Q: What surface of the target does this binder cover?

A: A patch of helices and neighboring loops on an acyl-CoA dehydrogenase from Comamonadaceae, possibly one domain of the enzyme. The binder is a 92-residue minibinder that lays two helices across it. All structures and binding outcomes here are computed predictions, not measurements.

Q: The target sequence is: MNLVSTGAFDRLQQALTAELLRTIKAELEKVEAPEDLVEQLTGSIGFAVASLIDDAAGFQTDGESVSPLLTFLTSEQTLEFCGGNSYMHEYVHRLLPKLFHSEG

The starting binder, our first parent sequence, is: GKLVKAVKAKTKAKLKVLRDAFRTEFDAINKQLRETRKELKENGVTGKDRQAILNEYLELALKSWADYMAKVAPVEAQHKVDMAKARAADSN

Computed backbone of the complex, before any changes:
Amino acid sequence: MNLVSTGAFDRLQQALTAELLRTIKAELEKVEAPEDLVEQLTGSIGFAVASLIDDAAGFQTDGESVSPLLTFLTSEQTLEFCGGNSYMHEYVHRLLPKLFHSEG
Amino acid sequence: GKLVKAVKAKTKAKLKVLRDAFRTEFDAINKQLRETRKELKENGVTGKDRQAILNEYLELALKSWADYMAKVAPVEAQHKVDMAKARAADSN
């Protein structure tokens, strides 16, 4: 298993962020959240979850600090990472409008 | 029509100015977050103290985004009015 940083990571984390937002939106729609809140909540929840995955501020479990490190399995023996912390949370504001305000 | 296209171009230009200013500010906040995270690690700051310091940067980023959305809202509201007028004029 090889841990690599080749430049493909950025495209992959954007795709994952978009999928995260789509998933949140779909779940809110399943429970019939008010339409005027769906975009707001998708954005705020998406930012919070992405920040957690990015280890932007960190978290503790049982008194231990744990650092998530996002990787993508791109082949049988290759894990792609960004060389440090991911930054999915930085993409939420760009991707959210595309999900709610499609332009033809 | 020509009037509809002009309204769309005007709104797009206004939104671009707001978006570019926001992205500059947002990127600067996130750069400072990353630099502060590195400094805290180098100085052995961990746990809740580290989390509290870094969360202030995340709150600044969220505020920057909220302020940007507040500036966009009136531009989008005026766009709807301008489009309605342009569509009516193009139909006559």
């Amino acid at each position: 298993m090889n841990l690599v940083s080749t430049g493909a990571f950025d495209r992959l984390q954007q795709a994952l962020t978009a999928e995260l937002l789509r998933t949140i939106k779909a779940e809110l729609e399943k429970v019939e959240a008010p339409e005027d809140l769906v975009e707001q909540l998708t954005g705020s929840i998406g930012f919070a979850v992405a920040s957690l995955i990015d280890d932007a501020a960190g978290f503790q479990t049982d008194g231990e600090s744990v650092s998530p490190l996002l990787t993508f399995l791109t082949s049988e023996q290759t894990l792609e990472f960004c060389g440090g912390n991911s930054y999915m949370h930085e993409y939420v504001h760009r991707l959210l409008p595309k999900l709610f305000h499609s332009e033809g | 029509g020509k009037l509809v296209k002009a309204v769309k171009a005007k709104t797009k230009a206004k939104l671009k100015v707001l978006r570019d200013a926001f992205r500059t500010e947002f990127d600067a906040i996130n750069k400072q977050l990353r630099e502060t995270r590195k400094e805290l690690k180098e100085n052995g700051v961990t746990g809740k103290d580290r989390q509290a310091i870094l969360n202030e940067y995340l709150e600044l980023a969220l505020k920057s985004w909220a302020d940007y959305m507040a500036k966009v809202a009136p531009v989008e509201a005026q766009h709807k009015v301008d489009m309605a007028k342009a569509r009516a004029a193009d139909s006559n």

Does changing the binder's Arg34 to His make it tighter or looser?

A: Looser, by prediction. Arg34, on the first helix, forms a salt bridge with target Glu90. The variant can't be placed reliably, but histidine, shorter and mostly neutral, probably cannot keep that pairing.

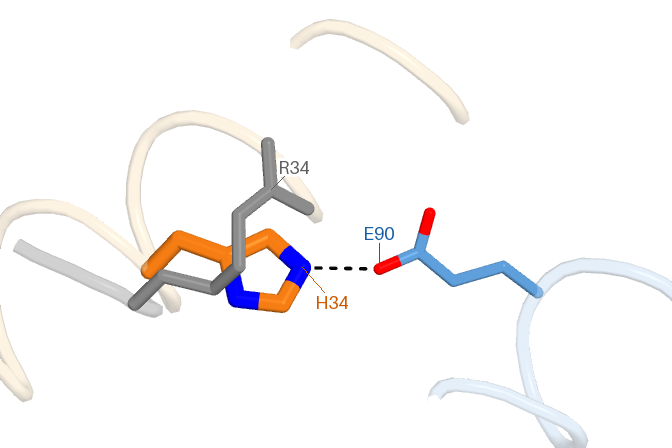
Arg34 to His, with the old side chain gray, the new one orange and target Glu90 blue. The close-ups each come from a single predicted structure, whose polar contacts are dashed; some don't hold up in repeat predictions, and the text doesn't count them.

Q: Do Leu33 to Tyr and Arg37 to Ser together impair binding?

A: Yes, predicted binding is impaired. On the first helix, Leu33 grazes target Ala56 and His89, while Arg37 hydrogen-bonds to the target's Ala56 backbone and rests against its Asn85. The new arrangement is uncertain, and either edit could be responsible.

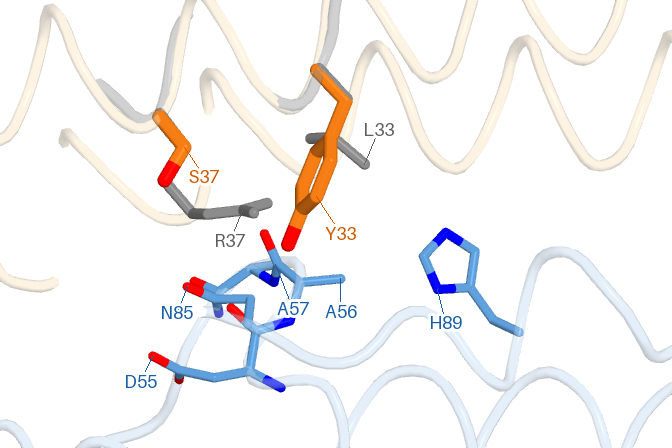
Leu33 to Tyr and Arg37 to Ser, overlaid on the parent's pose near target Ala56, Asn85 and His89.

Q: Does the Leu62 to Tyr variant lose affinity?

A: No, it gains predicted affinity and becomes the parent sequence. Leu62, on the second helix, lies against target Phe47. Tyrosine keeps that contact and also reaches target Ser44, so its larger ring plausibly covers more of this helix.

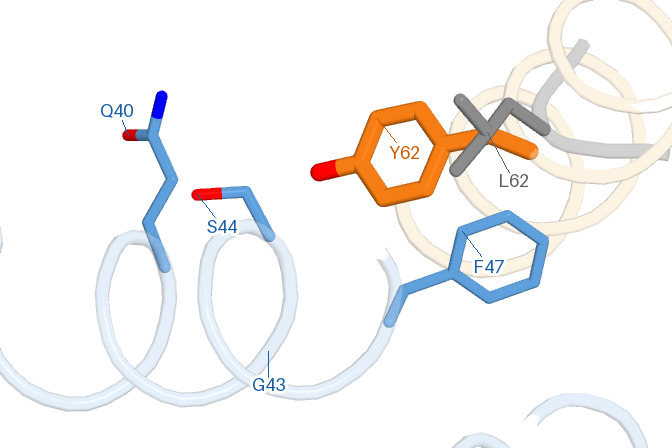
Leu62 to Tyr beside target Gln40, Gly43, Ser44 and Phe47.

Q: Against that parent, is Arg37 to Gln with Leu58 to Phe tighter or looser?

A: Far looser in the prediction, with no dependable placement. Arg37 now touches target Asn85, and Leu58, on the second helix, nestles among target Phe47, Ser51, Ala56 and His89. A ring might crowd that space, though this step doesn't separate the edits.

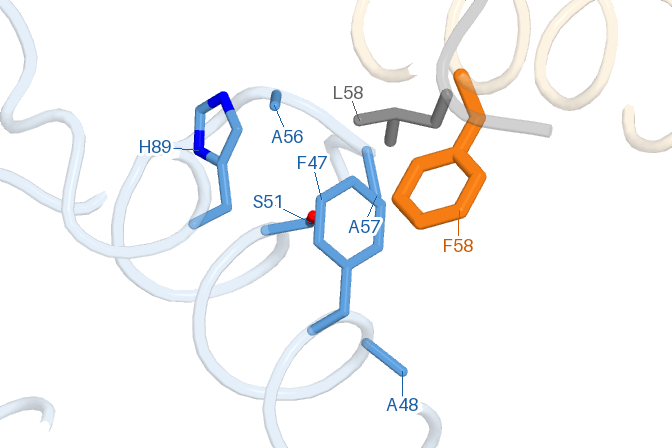
Leu58 to Phe among target Phe47, Ser51, Ala56 and His89.

Q: Does Phe26 to Leu with Arg37 to Asp hurt binding?

A: Yes, modelled binding suffers badly. Phe26, on the first helix, meets target Phe47, Glu90 and His93. The variant's contacts are unresolved, but leucine offers less surface, and aspartate reverses the charge beside target Asn85. Both may contribute.

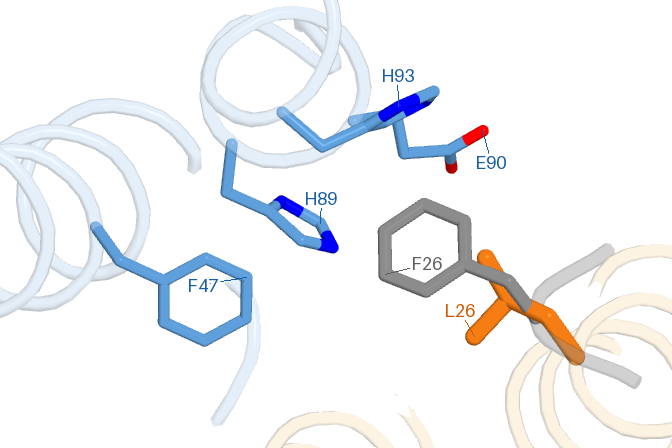
Phe26 to Leu, overlaid on the parent's pose near target Phe47, Glu90 and His93.

Q: Does Asn30 to Met cost affinity?

A: Yes, much predicted affinity is lost. Asn30, on the first helix, hydrogen-bonds to target His89 and touches target Glu90. Giving up that bond may be costly in this particular sequence, but without a trustworthy structure the cause stays open.

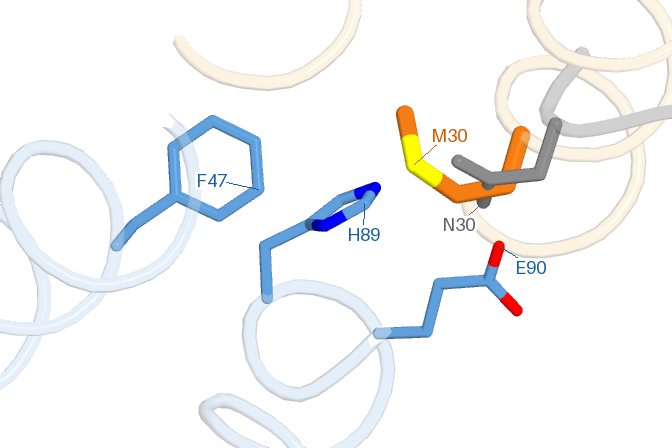
Asn30 to Met beside target Phe47, His89 and Glu90.

Q: Is Arg37 to Gln with Asn55 to Val tighter or looser?

A: Much looser, as computed. Arg37 contacts target Asn85, whereas Asn55, on the second helix, only brushes target Ala57. Valine suits helices poorly and glutamine drops a charge, but no reliable pose tells these explanations apart.

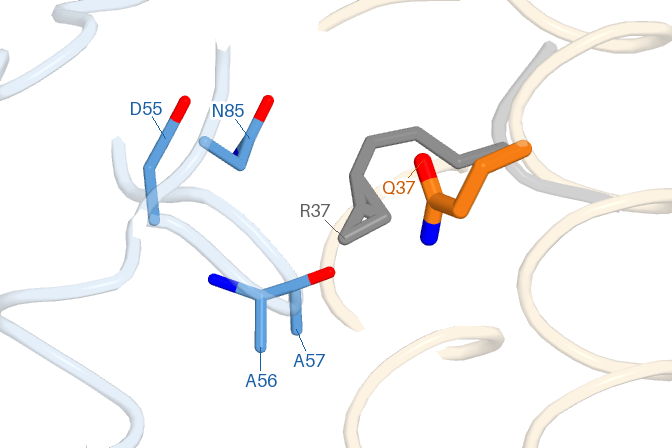
Arg37 to Gln, overlaid on the parent's pose near target Asp55, Ala56, Ala57 and Asn85.

Q: Do Leu54 to Ile and Leu58 to Met impair binding?

A: Yes, severely, the prediction says. Leu54, on the second helix, sits against target Ala57, next to Leu58's niche by target Phe47. The new contacts are unclear. Both replacements remain hydrophobic, which suggests that shape matters at one or both positions.

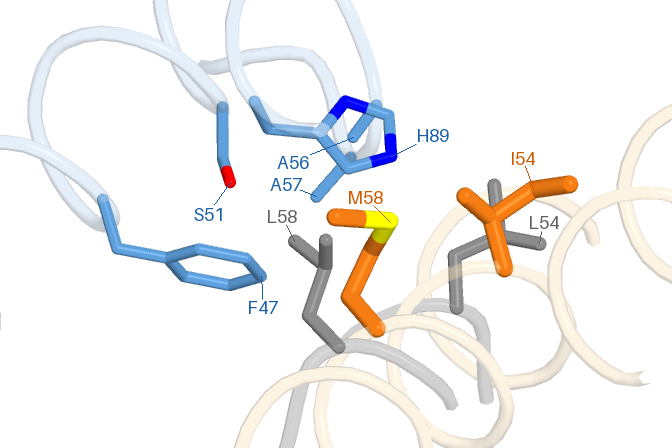
Leu54 to Ile and Leu58 to Met near target Phe47, Ser51, Ala57 and His89.

Q: Does the Leu33 to Glu variant lose affinity?

A: Yes, a large loss is predicted. Leu33's faint contacts with target Ala56 and His89 don't explain it, and the variant's position is uncertain. A negative charge may be unwelcome near the target's acidic Asp55 and Glu90.

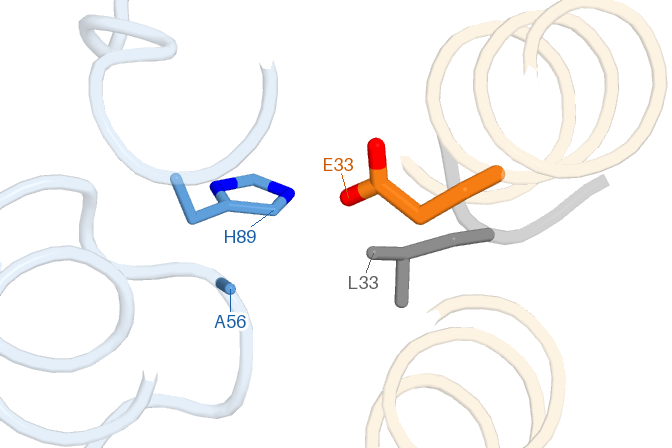
Leu33 to Glu beside target Ala56 and His89.

Q: Is Phe26 to Asn tighter or looser than the parent sequence?

A: Far looser, as modelled, and it can't be positioned with confidence. A small polar amide probably cannot replace the ring's broad contact with target Phe47, Glu90 and His93. This step isolates position 26, so it argues directly for the phenylalanine.

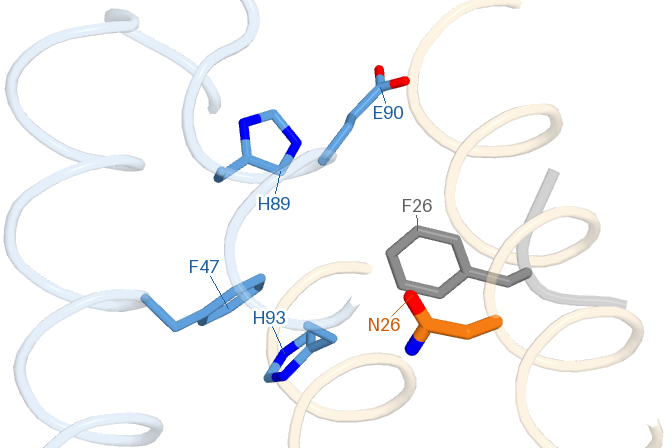
Phe26 to Asn among target Phe47, His89, Glu90 and His93.

Q: Does Arg37 to His with Gly47 to His weaken binding?

A: Yes, predicted binding weakens. The binder's Gly47, in the connecting loop, skims target Gln60 and Ser65, and histidine there gains hydrogen bonds to target Asp55, Ser65 and Ser67. His37, however, only grazes target Asp55 and Asn85, where arginine lay firmly against Asn85. That loss, or the loss of glycine's flexibility, may outweigh the new bonds.

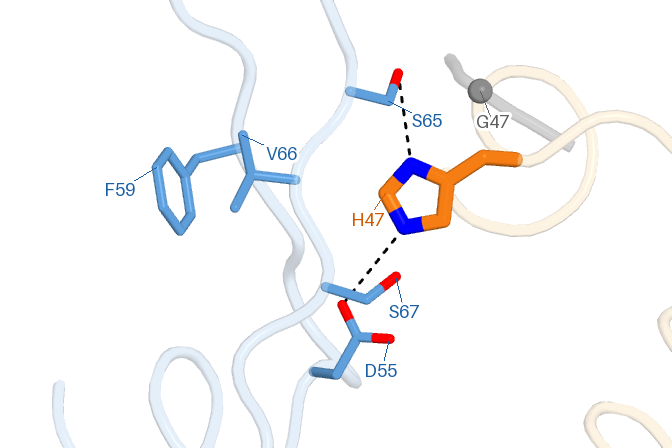
Gly47 to His near target Asp55, Ser65 and Ser67, with the parent overlaid on the new pose.

Q: Does Leu54 to Val give up affinity?

A: Yes, computed affinity drops. The shorter valine hardly reaches target Ala57, and the binder's Leu58 also loses its contact with target Phe47. Leucine's length seems to help seat this stretch of helix.

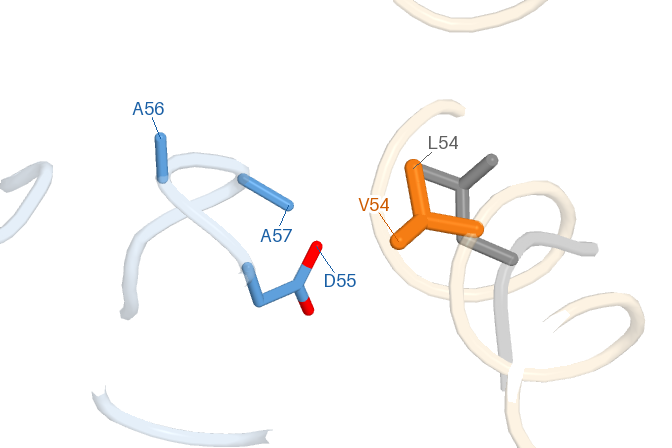
Leu54 to Val beside target Asp55, Ala56 and Ala57.

Q: Is Asn55 to Val with Trp65 to Thr tighter or looser?

A: It is expected to be far looser, with no settled pose. Trp65, on the second helix, spans target Gly43, Val92, His93 and Leu96, which threonine is probably too small to do. Still, the valine, replacing a light touch on target Ala57, may share the blame.

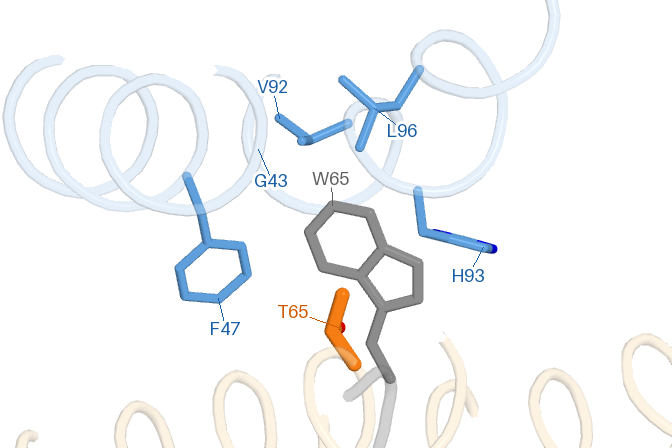
Trp65 to Thr among target Gly43, Val92, His93 and Leu96.

Q: Do Phe22 to Tyr and Leu54 to Phe impair binding?

A: Yes, predicted binding falls sharply. Phe22, on the first helix, leans on target His93, and Leu54 on target Ala57. The added hydroxyl or the bulkier ring might not fit, but the structure is too uncertain to say which.

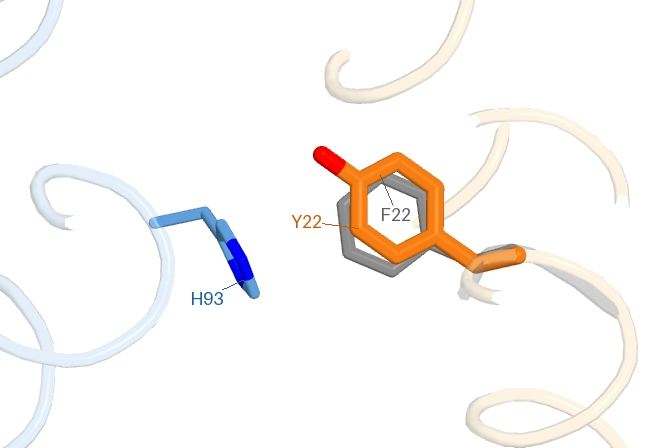
Phe22 to Tyr, overlaid on the parent's pose beside target His93.

Q: Does Arg23 to Phe with Asn30 to Met lose affinity?

A: No, it gains predicted affinity, and both edits join Tyr62 in the parent sequence. Arg23, on the first helix, touches target His93 but holds a positive charge near target Arg94. Phenylalanine lies against both without that repulsion. Met30 trades the bond to target His89 for contact with target Phe47, still touching target Glu90.

Elsewhere, binder Asp27 forms a salt bridge with target Arg94, and binder Arg37 gains a salt bridge and a backbone hydrogen bond with target Asp55. Leu58 lets go of target Ser51, and Trp65 of target Val92. Since Met30 alone fares so poorly, the gain presumably comes from Phe23 or from the combination.

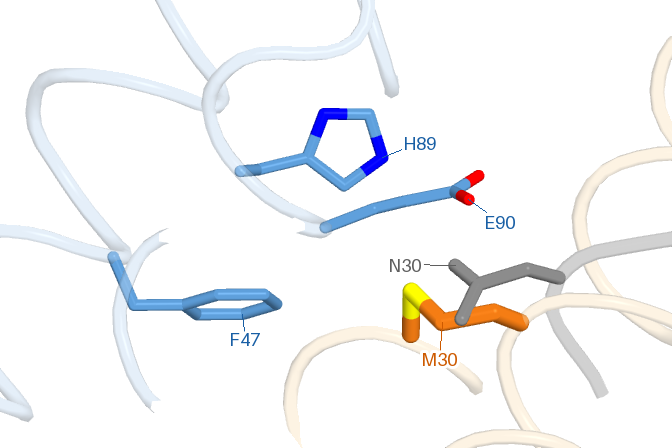
Asn30 to Met with target Phe47, His89 and Glu90.

Q: Against this parent, is Arg19 to Gly with Ala61 to Leu tighter or looser?

A: Far looser, by prediction. Arg19, on the first helix, scarcely meets target Gly104, while Ala61, on the second, sits against target Phe47. Leucine could crowd that ring and glycine could loosen the helix, though no reliable structure confirms either.

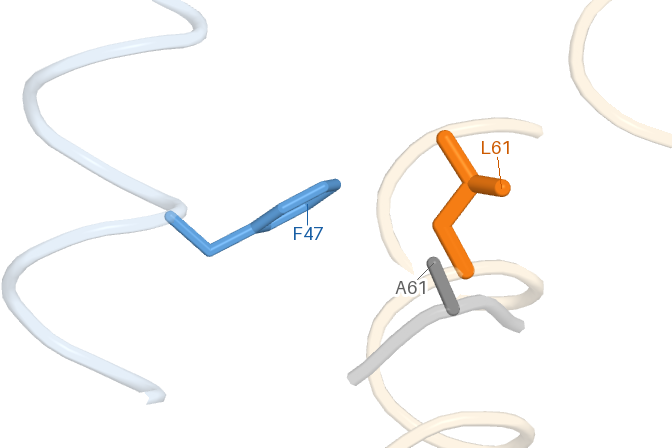
Ala61 to Leu beside target Phe47.

Q: Do Ala61 to Thr and Glu76 to Arg impair binding?

A: No, they improve predicted binding, and both are kept. Thr61 retains the contact with target Phe47. Glu76, on the second helix, sits near the like-charged target Glu39. Arginine forms a salt bridge there instead, and also lies against and hydrogen-bonds to target His101. Binder Arg37 loses its salt bridge to target Asp55 but gains contact with target Ala56, and Leu58 reaches target Ala57. The charge reversal is an appealing explanation, but neither edit is tested alone.

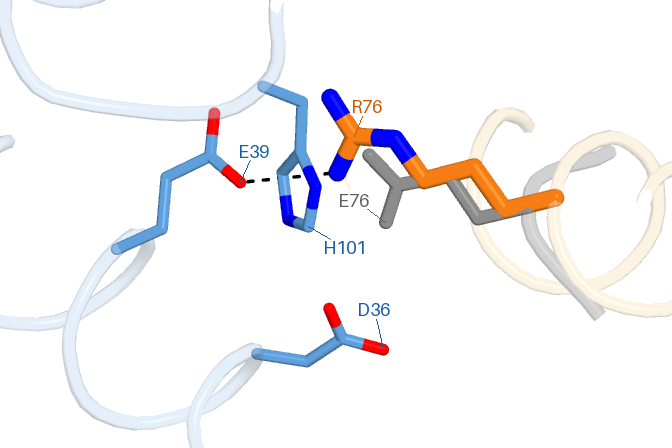
Glu76 to Arg near target Asp36, Glu39 and His101.

Q: Which design ranks best overall?

A: The one carrying Phe23, Met30, Thr61, Tyr62 and Arg76. It is predicted to bind far better than the start, with a confidently modelled interface. Its sequence is: GKLVKAVKAKTKAKLKVLRDAFFTEFDAIMKQLRETRKELKENGVTGKDRQAILNEYLELTYKSWADYMAKVAPVRAQHKVDMAKARAADSN

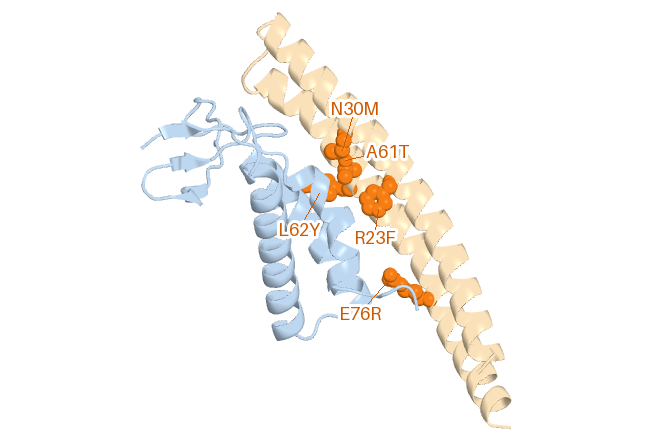
The final complex, with the target pale blue, the binder pale orange and side chains that differ from the start as orange spheres.

Q: So what does this target want from a binder?

A: The predictions favor an aromatic and hydrophobic core over target Phe47 and His93: binder Phe22, Phe23, Phe26, Tyr62 and Trp65, with leucines at 54 and 58 by the target's Ala57 loop and a small residue at 61. Met30 is favored only alongside Phe23. Around that core, they favor complementary charges, with binder Arg34 facing target Glu90, Asp27 facing target Arg94 and Arg76 facing target Glu39. Binder Arg37, Arg50 and Gln51 hydrogen-bond to the loop's backbone.

They disfavor a small polar residue at 26, a shorter side chain at 34 or 54, an acid at 33 and, probably, like charges facing each other. Every variant replacing Arg37, Leu58 or Trp65 also ranks lower, although always in company with a second edit.